# Nanobody substitutions against AF_0307

The target is the uncharacterized protein AF_0307 from Archaeoglobus fulgidus.

Target sequence: GSAVDYILEKNFGDRFVKKEFKLWPYYENIKEVIKWIENESDAVAFSSHTARLFDSTLLERRGIKIIPIIFVRHPIIRIHSAYHYERKQVDIFRPGPVIARNTDFKGYVEIRLAIPRQEFNVSNFHVFRLADMLHGEKNMKPLEKALIALKRLPFIGLVEEFEKSMTKLEETVREYFPEFKASVIRTNVQFSPDMPLEERLKIIKNEVGKDFYKKLMEINEEDMVLWEKVVDMYKEGF

Starting nanobody, numbered sequentially along the chain: QWQLVESGGGLVQAGGSLRLSCTASGFTFSDMVMGWYRQTAGNEREWVAVISGGGKTIYADSVKGRFTISRDNAKNTVYLQMNSLKPEDTAVYYCAKASLTVGSKYLYDYWGQGTPVTVSS

A model of the two together, with the target as the first chain:
């Protein structure tokens, strides 16, 4: 579980549920996600790594208000962190952990790009996930869809500004659940300071080499645009 | 311009074996991630096995334990040893190198005709 899952569990207990879905095809994923939300009539908080984003008006017309809780992170850091997290998993069936345990970071990226429907894990991940809100807009480019989704979302978190994000999450959720608390987690999570972003990126660049790092940035160019937009939003106090 | 040519397909009885070869030209082979893929009529291509430049291998669940991918960098060749073949393995088999481009559009242009494998029951 993520820190967000912990927060949701602490606030909602038995009214917090988790489920995973097949990612493909999109419309079957959405059908199952909507069915899950409707069938869990006693639940108020839902967590899934594999539920795809959809236009919330689909459920609002049925009387259900949805507040998606989505975080973005520097794309290179996200991929590198995903590699290290997956290396530690004992899963022998899912491709991510298997690939991560059998390669270095460069190999992890290369192999995921070589497997169909795995490339989004290492290329424009956040754009891919946010663009799902406007999945039916066939003539619109993925980045355009993601930027529109960003404007429509009631909440967007920034991992690099986790404390500010938790404060914003509290504000957003308290409109509907006045007793909601996310600040309790902040005090318990900060055991040591994180390395500065620029230093982490330099280490990764040295790890994979200059030429590969340049290519890694190129295949994540759209995620960089999205991330910079969210960074600017947090700097300006939106 | 780089090129990949698949060979070694054919007709085989269930339980039998085949060895596929894929020869590369026009690029430095030894550093590339190479893969085998297959396609049945009316379906999207699916991955079968992938081998890194350093020799690490990853297999799809459906072939794990039965198929072995290997490479000979001196010959610019990637192999797929297919043992204990099942009728469900019937497909056209393609090899490809890893792409830093999202999707398989550019790889599709290099996939050529592939090498057909038919496993009869």
């Amino acid at each position: 579980g993520s820190a967000v899952d912990y927060i949701l569990e602490k606030n909602f207990g038995d009214r917090f549920v988790k489920k995973e879905f097949k990612l493909w095809p999109y419309y079957e994923n959405i059908k199952e996600v909507i069915k899950w939300i409707e069938n869990e009539s006693d639940a108020v908080a839902f967590s899934s790594h594999t539920a795809r984003l959809f236009d919330s008006t689909l459920l609002e017309r049925r009387g259900i208000k949805i507040i998606p809780i989505i975080f973005v992170r520097h794309p290179i850091i996200r991929i590198h962190s995903a590699y290290h997290y997956e290396r530690k998993q004992v899963d022998i069936f899912r491709p991510g952990p298997v690939i991560a345990r059998n390669t270095d970071f460069k190999g992890y990226v290369e192999i995921r790009l070589a497997i169909p429907r795995q490339e989004f894990n290492v290329s424009n991940f956040h754009v891919f996930r946010l663009a799902d809100m406007l999945h039916g807009e066939k003539n619109m480019k993925p980045l355009e869809k993601a930027l529109i989704a960003l404007k429509r979302l009631p909440f967007i978190g920034l991992v690099e500004e986790f404390e500010k994000s938790m404060t914003k999450l509290e504000e957003t959720v308290r409109e509907y659940f006045p007793e909601f608390k996310a600040s309790v987690i902040r005090t318990n999570v900060q055991f040591s300071p994180d390395m500065p972003l620029e230093e982490r990126l330099k280490i990764i660049k040295n790890e994979v080499g200059k030429d590969f790092y340049k290519k890694l940035m190129e295949i994540n160019e759209e995620d960089m645009v999205l991330w910079e937009k969210v960074v600017d939003m947090y700097k300006e106090g939106f | 311009q780089w090129q990949l040519v698949e060979s070694g397909g054919g007709l085989v009885q269930a339980g039998g074996s085949l060895r596929l070869s894929c020869t590369a030209s026009g690029f430095t082979f030894s550093d590339m991630v190479m893969g085998w893929y297959r396609q049945t009529a009316g379906n999207e291509r699916e991955w079968v096995a992938v081998i890194s430049g350093g020799g690490k291998t990853i297999y799809a669940d459906s072939v794990k334990g039965r198929f072995t991918i290997s490479r000979d960098n001196a010959k610019n060749t990637v192999y797929l040893q297919m043992n204990s073949l099942k009728p469900e393995d019937t497909a056209v088999y393609y090899c490809a190198k890893a792409s830093l481009t999202v999707g398989s559009k550019y790889l599709y242009d290099y996939w050529g005709q592939g090498t057909p494998v038919t496993v009869s029951s």

Every structure and outcome here is a prediction, and none rests on a binding measurement.

## Round 1: Val33 to His

What follows from changing Val33 to His in CDR1, when the starting nanobody has no reliable placement on the target?

The predicted effect is neutral. The placement remains uncertain, and the start stays the working design.

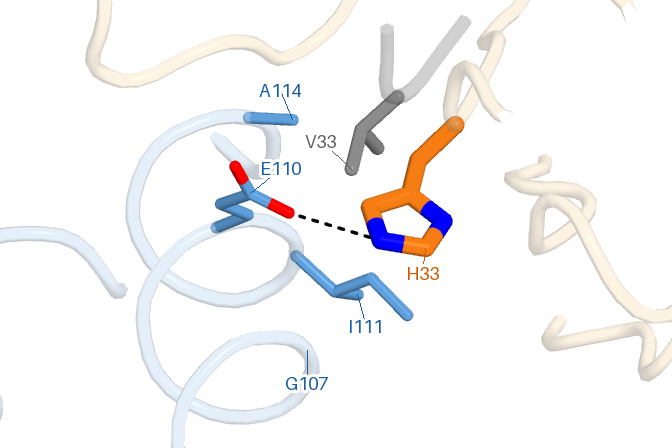
Val33 to His, with the old side chain gray, the new one orange, and target Gly107, Glu110, Ile111 and Ala114 blue. Each close-up shows one of several predicted models, with close polar atoms joined by dashes; the text follows the consensus of the predictions, so the two can differ.

## Round 2: Gly53 to Gln

Gly53 in CDR2 likewise has no dependable contacts. How does Gly53 to Gln fare?

The calculation shows no real preference. The long amide side chain leaves the binding mode unresolved, and glycine stays.

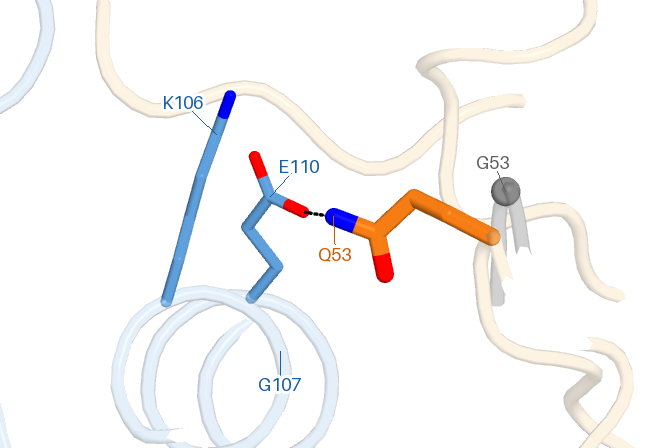
Gly53 to Gln, with target Lys106, Gly107 and Glu110.

## Round 3: Gly53 to Asn

What about a shorter amide, Gly53 to Asn?

This substitution is disfavored and dropped. There are no trustworthy contacts to explain why.

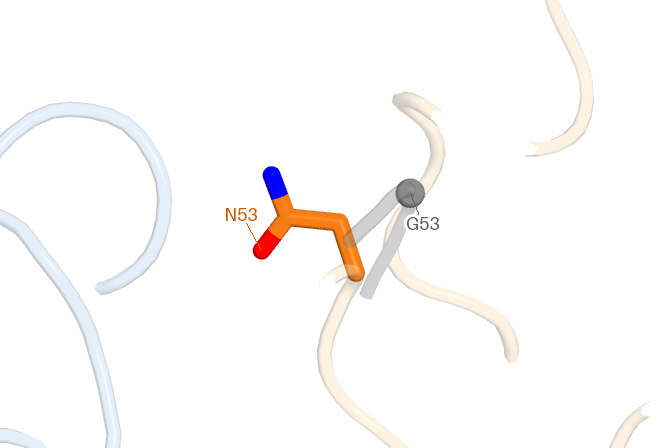
Gly53 to Asn, with no target residue near enough to draw.

## Round 4: Gly53 to Ser

And what does a small hydroxyl side chain, Gly53 to Ser, do?

The predicted effect is positive, and Ser53 enters the working design. The nanobody now has a defined placement, with Ser53 hydrogen bonding to target Glu110 through both backbone and side chain. The hydroxyl probably meets this glutamate at a distance and angle that suit neither amide.

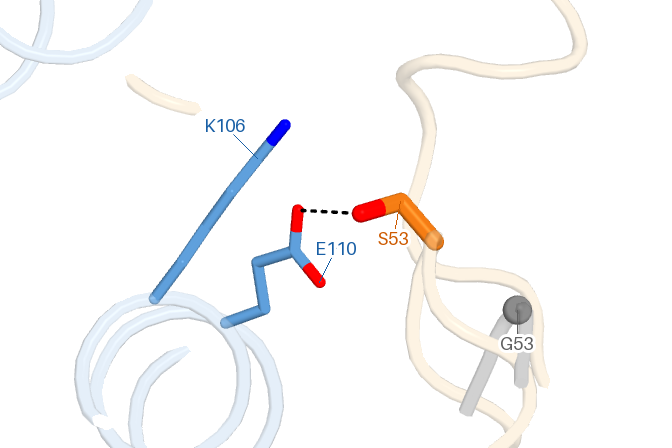
Gly53 to Ser, with target Lys106 and Glu110.

## Round 5: Val33 to Asn, Ser53 to Tyr, Leu100 to Tyr

Val33 rests on target Glu110 and Ala114, Ser53 bonds to that glutamate, and Leu100 in CDR3 lies against target Leu113, Phe212, Lys215 and Ile219. What if they become Asn, Tyr and Tyr, respectively?

The calculation strongly disfavors the set, which is discarded. The nanobody can no longer be placed reliably. Losing the serine may contribute, but the three effects cannot be separated.

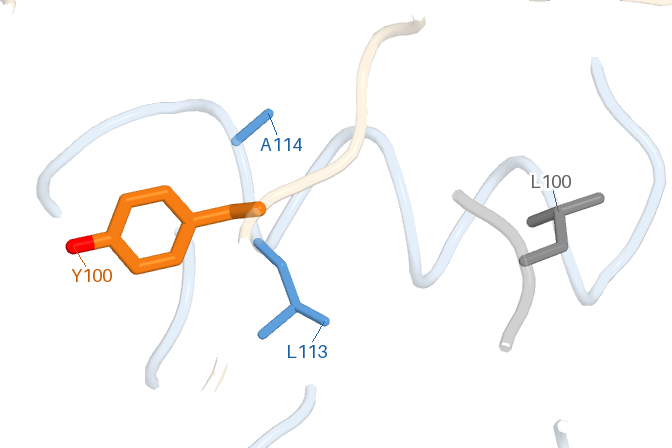
Leu100 to Tyr near target Leu113 and Ala114, with the old binder overlaid on the new pose.

## Round 6: Val33 to Tyr, Leu100 to Met, Val102 to Phe

Val102 in CDR3 touches target Glu218. How does Val102 to Phe fare alongside Val33 to Tyr and Leu100 to Met, at the packing sites just described?

The predicted effect is strongly negative, so none is kept. The binding mode becomes uncertain even with Ser53 present, perhaps because the added bulk does not fit.

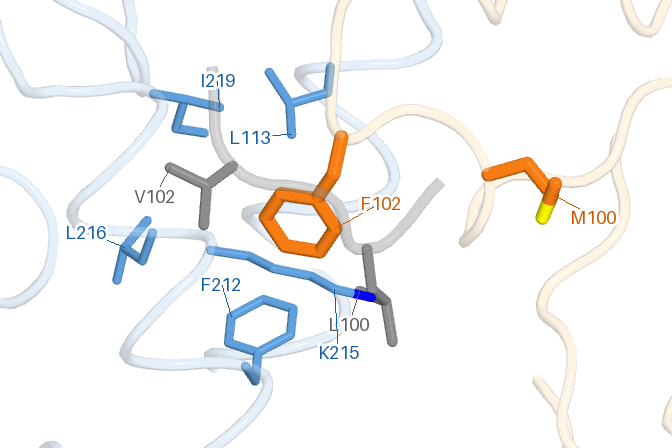
Val102 to Phe and Leu100 to Met near target Leu113, Phe212, Lys215 and Ile219, with the old binder overlaid on the new pose.

## Round 7: Asp31 to Tyr, Val33 to Tyr

In CDR1, Asp31 grazes target Glu110, while Val33 sits against it. What happens when both become tyrosine?

The pair is strongly disfavored and set aside, and no dependable interface remains. All three combinations putting Asn or Tyr at position 33 have fared badly, suggesting little tolerance for polarity or bulk there, though none isolates that position.

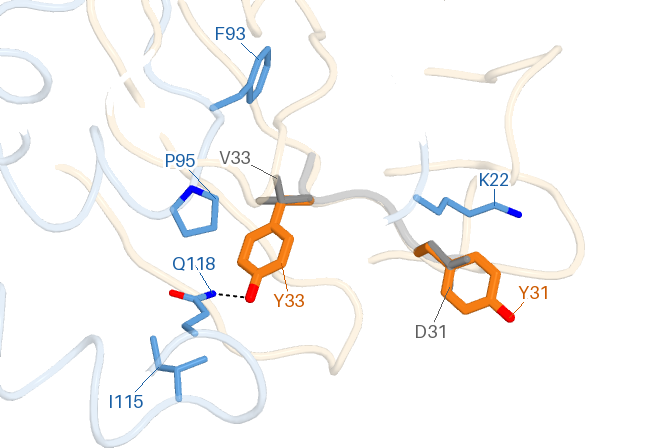
Val33 to Tyr and Asp31 to Tyr near target Lys22, Phe93, Pro95, Ile115 and Gln118, with the old binder overlaid on the new pose.

## Round 8: Met32 to Tyr, Val33 to Ala, Val102 to Arg

Met32 in CDR1 has no consistent target partner, Val33 meets target Glu110 and Ala114, and Val102 meets target Glu218. What comes of making them Tyr, Ala and Arg?

The calculation favors this trio, and all three carry forward. Tyr32 brushes target Lys215, Ala33 still touches target Glu110, and Arg102 skims target Ile219, which the nanobody's Leu100 no longer contacts. These light contacts do not explain the gain. Alanine may ease crowding, or arginine may suit the nearby target glutamates.

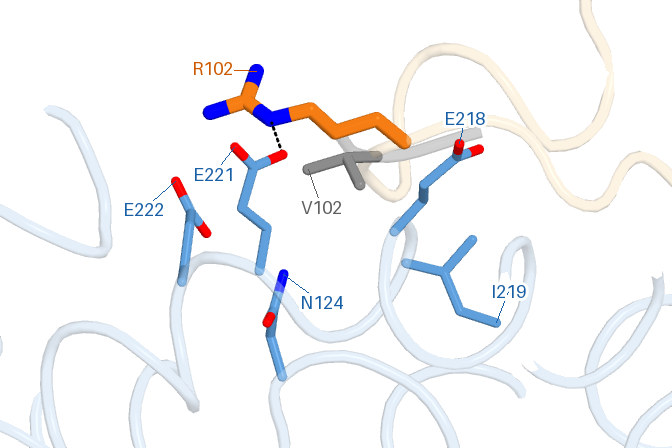
Val102 to Arg, with target Asn124, Glu218, Ile219, Glu221 and Glu222.

## Round 9: Val50 to Ile, Ser53 to Asn

In CDR2, Val50 lies against target Ile111 and Ala114, and Ser53 holds target Glu110. What is the result of Val50 to Ile with Ser53 to Asn?

A large negative effect is predicted, and the working design stands. The variant has no reliable placement. Asn53 is a plausible cause, being disfavored alone in round 3, although the larger isoleucine could also contribute.

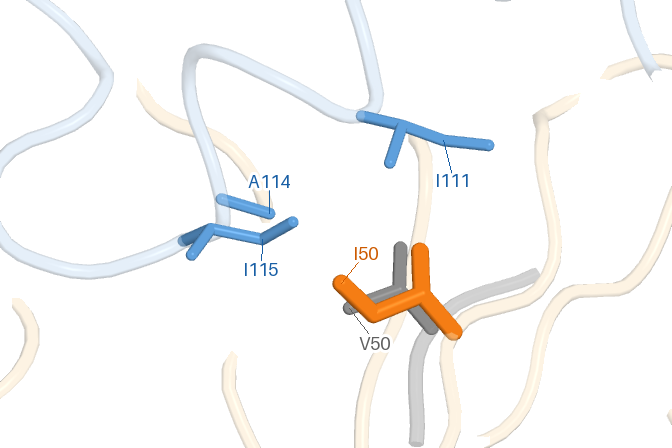
Val50 to Ile, with target Ile111, Ala114 and Ile115.

## Round 10: Lys56 to Ser, Ile58 to Tyr

Further along CDR2, Lys56 touches target Thr103, and Ile58 covers target Val98, Ile99 and Ile111. How do Lys56 to Ser and Ile58 to Tyr compare?

Their predicted effect is positive, and both join the working design. Ser56 keeps the old contact and hydrogen bonds to the backbone of target Asn102. Tyr58 extends its coverage to target Pro95 and Ile115, plausibly because a broad ring spans more of this nonpolar patch. Either substitution could be responsible. Elsewhere, nanobody Arg102 gains a salt bridge with target Glu222, while nanobody Ala98 loses touch with target Ala114.

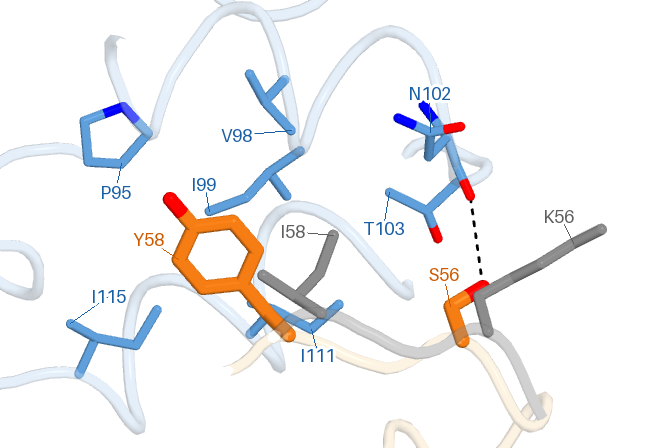
Ile58 to Tyr and Lys56 to Ser, with target Pro95, Val98, Ile99, Asn102, Thr103, Ile111 and Ile115.

## Round 11: Ser53 to Tyr, Leu100 to Phe

Ser53 bonds twice to target Glu110, and Leu100 now meets target Leu113, Phe212 and Lys215. What do Ser53 to Tyr and Leu100 to Phe bring?

The calculation disfavors them, and neither is kept. Phe100 has the same partners as leucine. Tyr53 reaches target Asp104 and Lys106, hydrogen bonding to the former, but keeps only the backbone bond of the two to Glu110. Losing the serine's side-chain bond, along with Arg102's salt bridge, may outweigh new backbone hydrogen bonds from nanobody Asp31, Ala33 and Ser99.

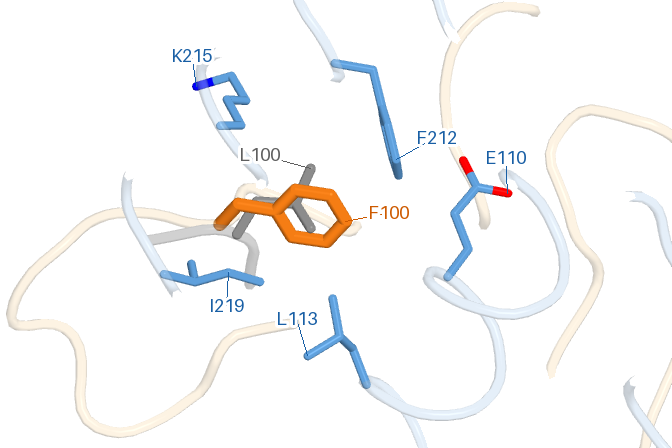
Leu100 to Phe, with target Glu110, Leu113, Phe212, Lys215 and Ile219.

## Round 12: Leu100 to Tyr, Leu107 to Trp

Leu100 retains those partners, and Leu107, also in CDR3, touches target Ala114. What if they become Tyr and Trp, respectively?

The pair is favored by the calculation and carried forward. Tyr100 adds target Ile219 to the leucine's contacts, and Trp107 lies against target Leu113, Glu119 and Ile219. Nanobody Tyr108 gains a hydrogen bond to the backbone of target Glu110 and contact with target Leu113. Together, the rings probably fill this largely nonpolar surface more completely.

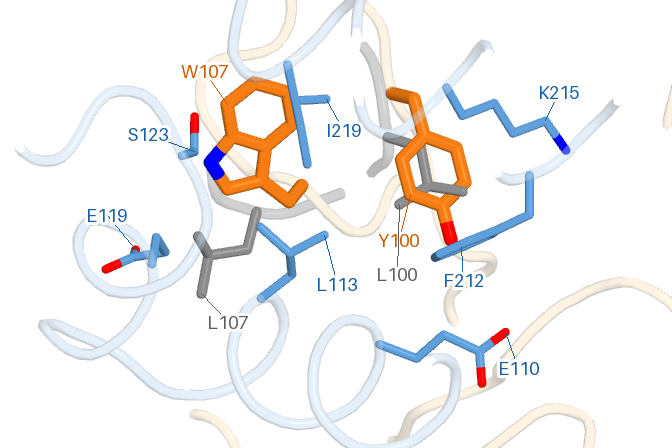
Leu100 to Tyr and Leu107 to Trp, with target Leu113, Glu119, Phe212, Lys215 and Ile219.

## Round 13: Trp107 to Met, Tyr108 to Ile

Trp107 and Tyr108 share target Leu113, and Tyr108 also meets target Ala114 and the Glu110 backbone. How do Trp107 to Met and Tyr108 to Ile fare?

The predicted effect is negative, so both rings stay. Met107 shifts to target Ala114 and Pro116, Ile108 finds no lasting partner, and nanobody Tyr100 loses target Phe212. New contacts from nanobody Val50, Gly103 and Lys105 apparently cannot replace the aromatic packing and the tyrosine's hydrogen bond.

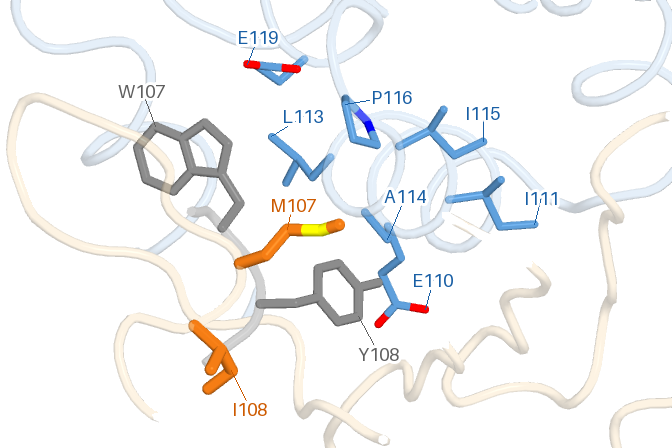
Trp107 to Met and Tyr108 to Ile, with target Glu110, Leu113, Ala114, Pro116 and Glu119.

## Round 14: Asp31 to His, Ser52 to Thr

Asp31 lightly touches target Lys106 and Glu110, while Ser52 in CDR2 rests on target Ile111. What follows from Asp31 to His with Ser52 to Thr?

The prediction is essentially unchanged, and the working design stays. His31 only grazes target Glu110, and Thr52 adds contacts with target Gly107 and Glu110. These may be offset as nanobody Tyr58 and Arg102 lose packing against target Pro95 and Glu221, respectively.

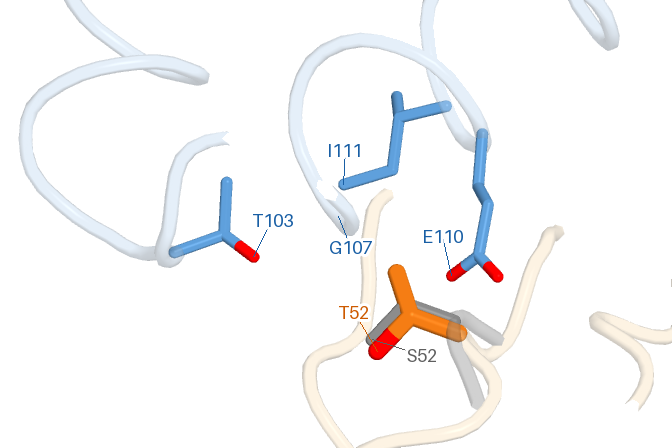
Ser52 to Thr, with target Thr103, Gly107, Glu110 and Ile111.

## Round 15: Tyr100 to Phe

Tyr100 contacts target Leu113, Phe212, Lys215 and Ile219. What does removing its hydroxyl, Tyr100 to Phe, do?

The calculation rates the two about equally, and tyrosine remains. Phe100 keeps target Leu113 and Phe212 and trades the others for target Glu110, suggesting that the hydroxyl is dispensable.

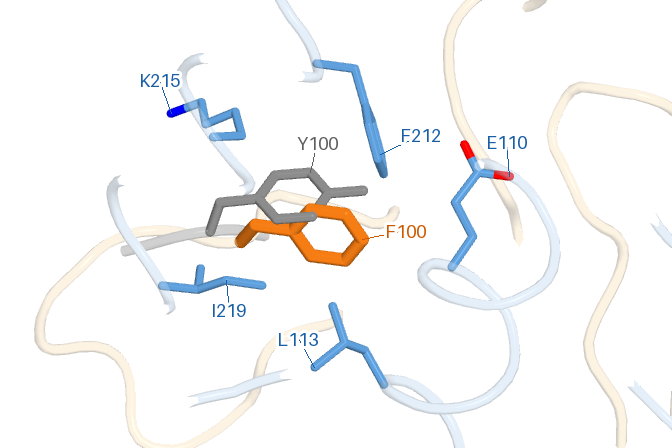
Tyr100 to Phe, with target Glu110, Leu113, Phe212, Lys215 and Ile219.

## What does this target want from a binder?

The best design comes from round 12. It is strongly favored over the start and has a confidently modelled interface. Its new residues are Tyr32, Ala33, Ser53, Ser56, Tyr58, Tyr100, Arg102 and Trp107.

Final sequence: QWQLVESGGGLVQAGGSLRLSCTASGFTFSDYAMGWYRQTAGNEREWVAVISSGGSTYYADSVKGRFTISRDNAKNTVYLQMNSLKPEDTAVYYCAKASYTRGSKYWYDYWGQGTPVTVSS

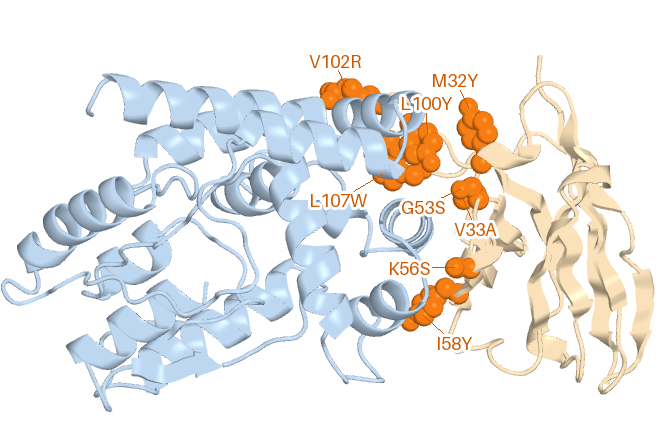
The whole final complex, with the target pale blue, the nanobody pale orange, and side chains that differ from the start as orange spheres.

The predictions favor small hydrogen-bonding residues in CDR2. Ser53, facing target Glu110, is the only gain shown by a lone substitution. Ser56, which reaches the backbone of target Asn102, has support as part of a pair.

They also favor aromatic rings over the target's nonpolar helical surfaces. Tyr58 covers the patch around target Val98, Ile99 and Ile111, while Tyr or Phe at 100, Trp107 and Tyr108 gather around target Leu113. Supporting roles go to a small Ala33 and a positive Arg102, which pairs with target Glu221 in the final model. Nanobody Val50 and Ser52 rest on target Ile111. In the framework, the unvaried Tyr37 bonds to the backbone of target Ala114, and Trp47 covers target Ala114 through Pro116.

The predictions argue against Asn at nanobody position 53. On the evidence of combined substitutions only, they also argue against Tyr at 53, Asn or Tyr at 33, and giving up the rings at 107 and 108.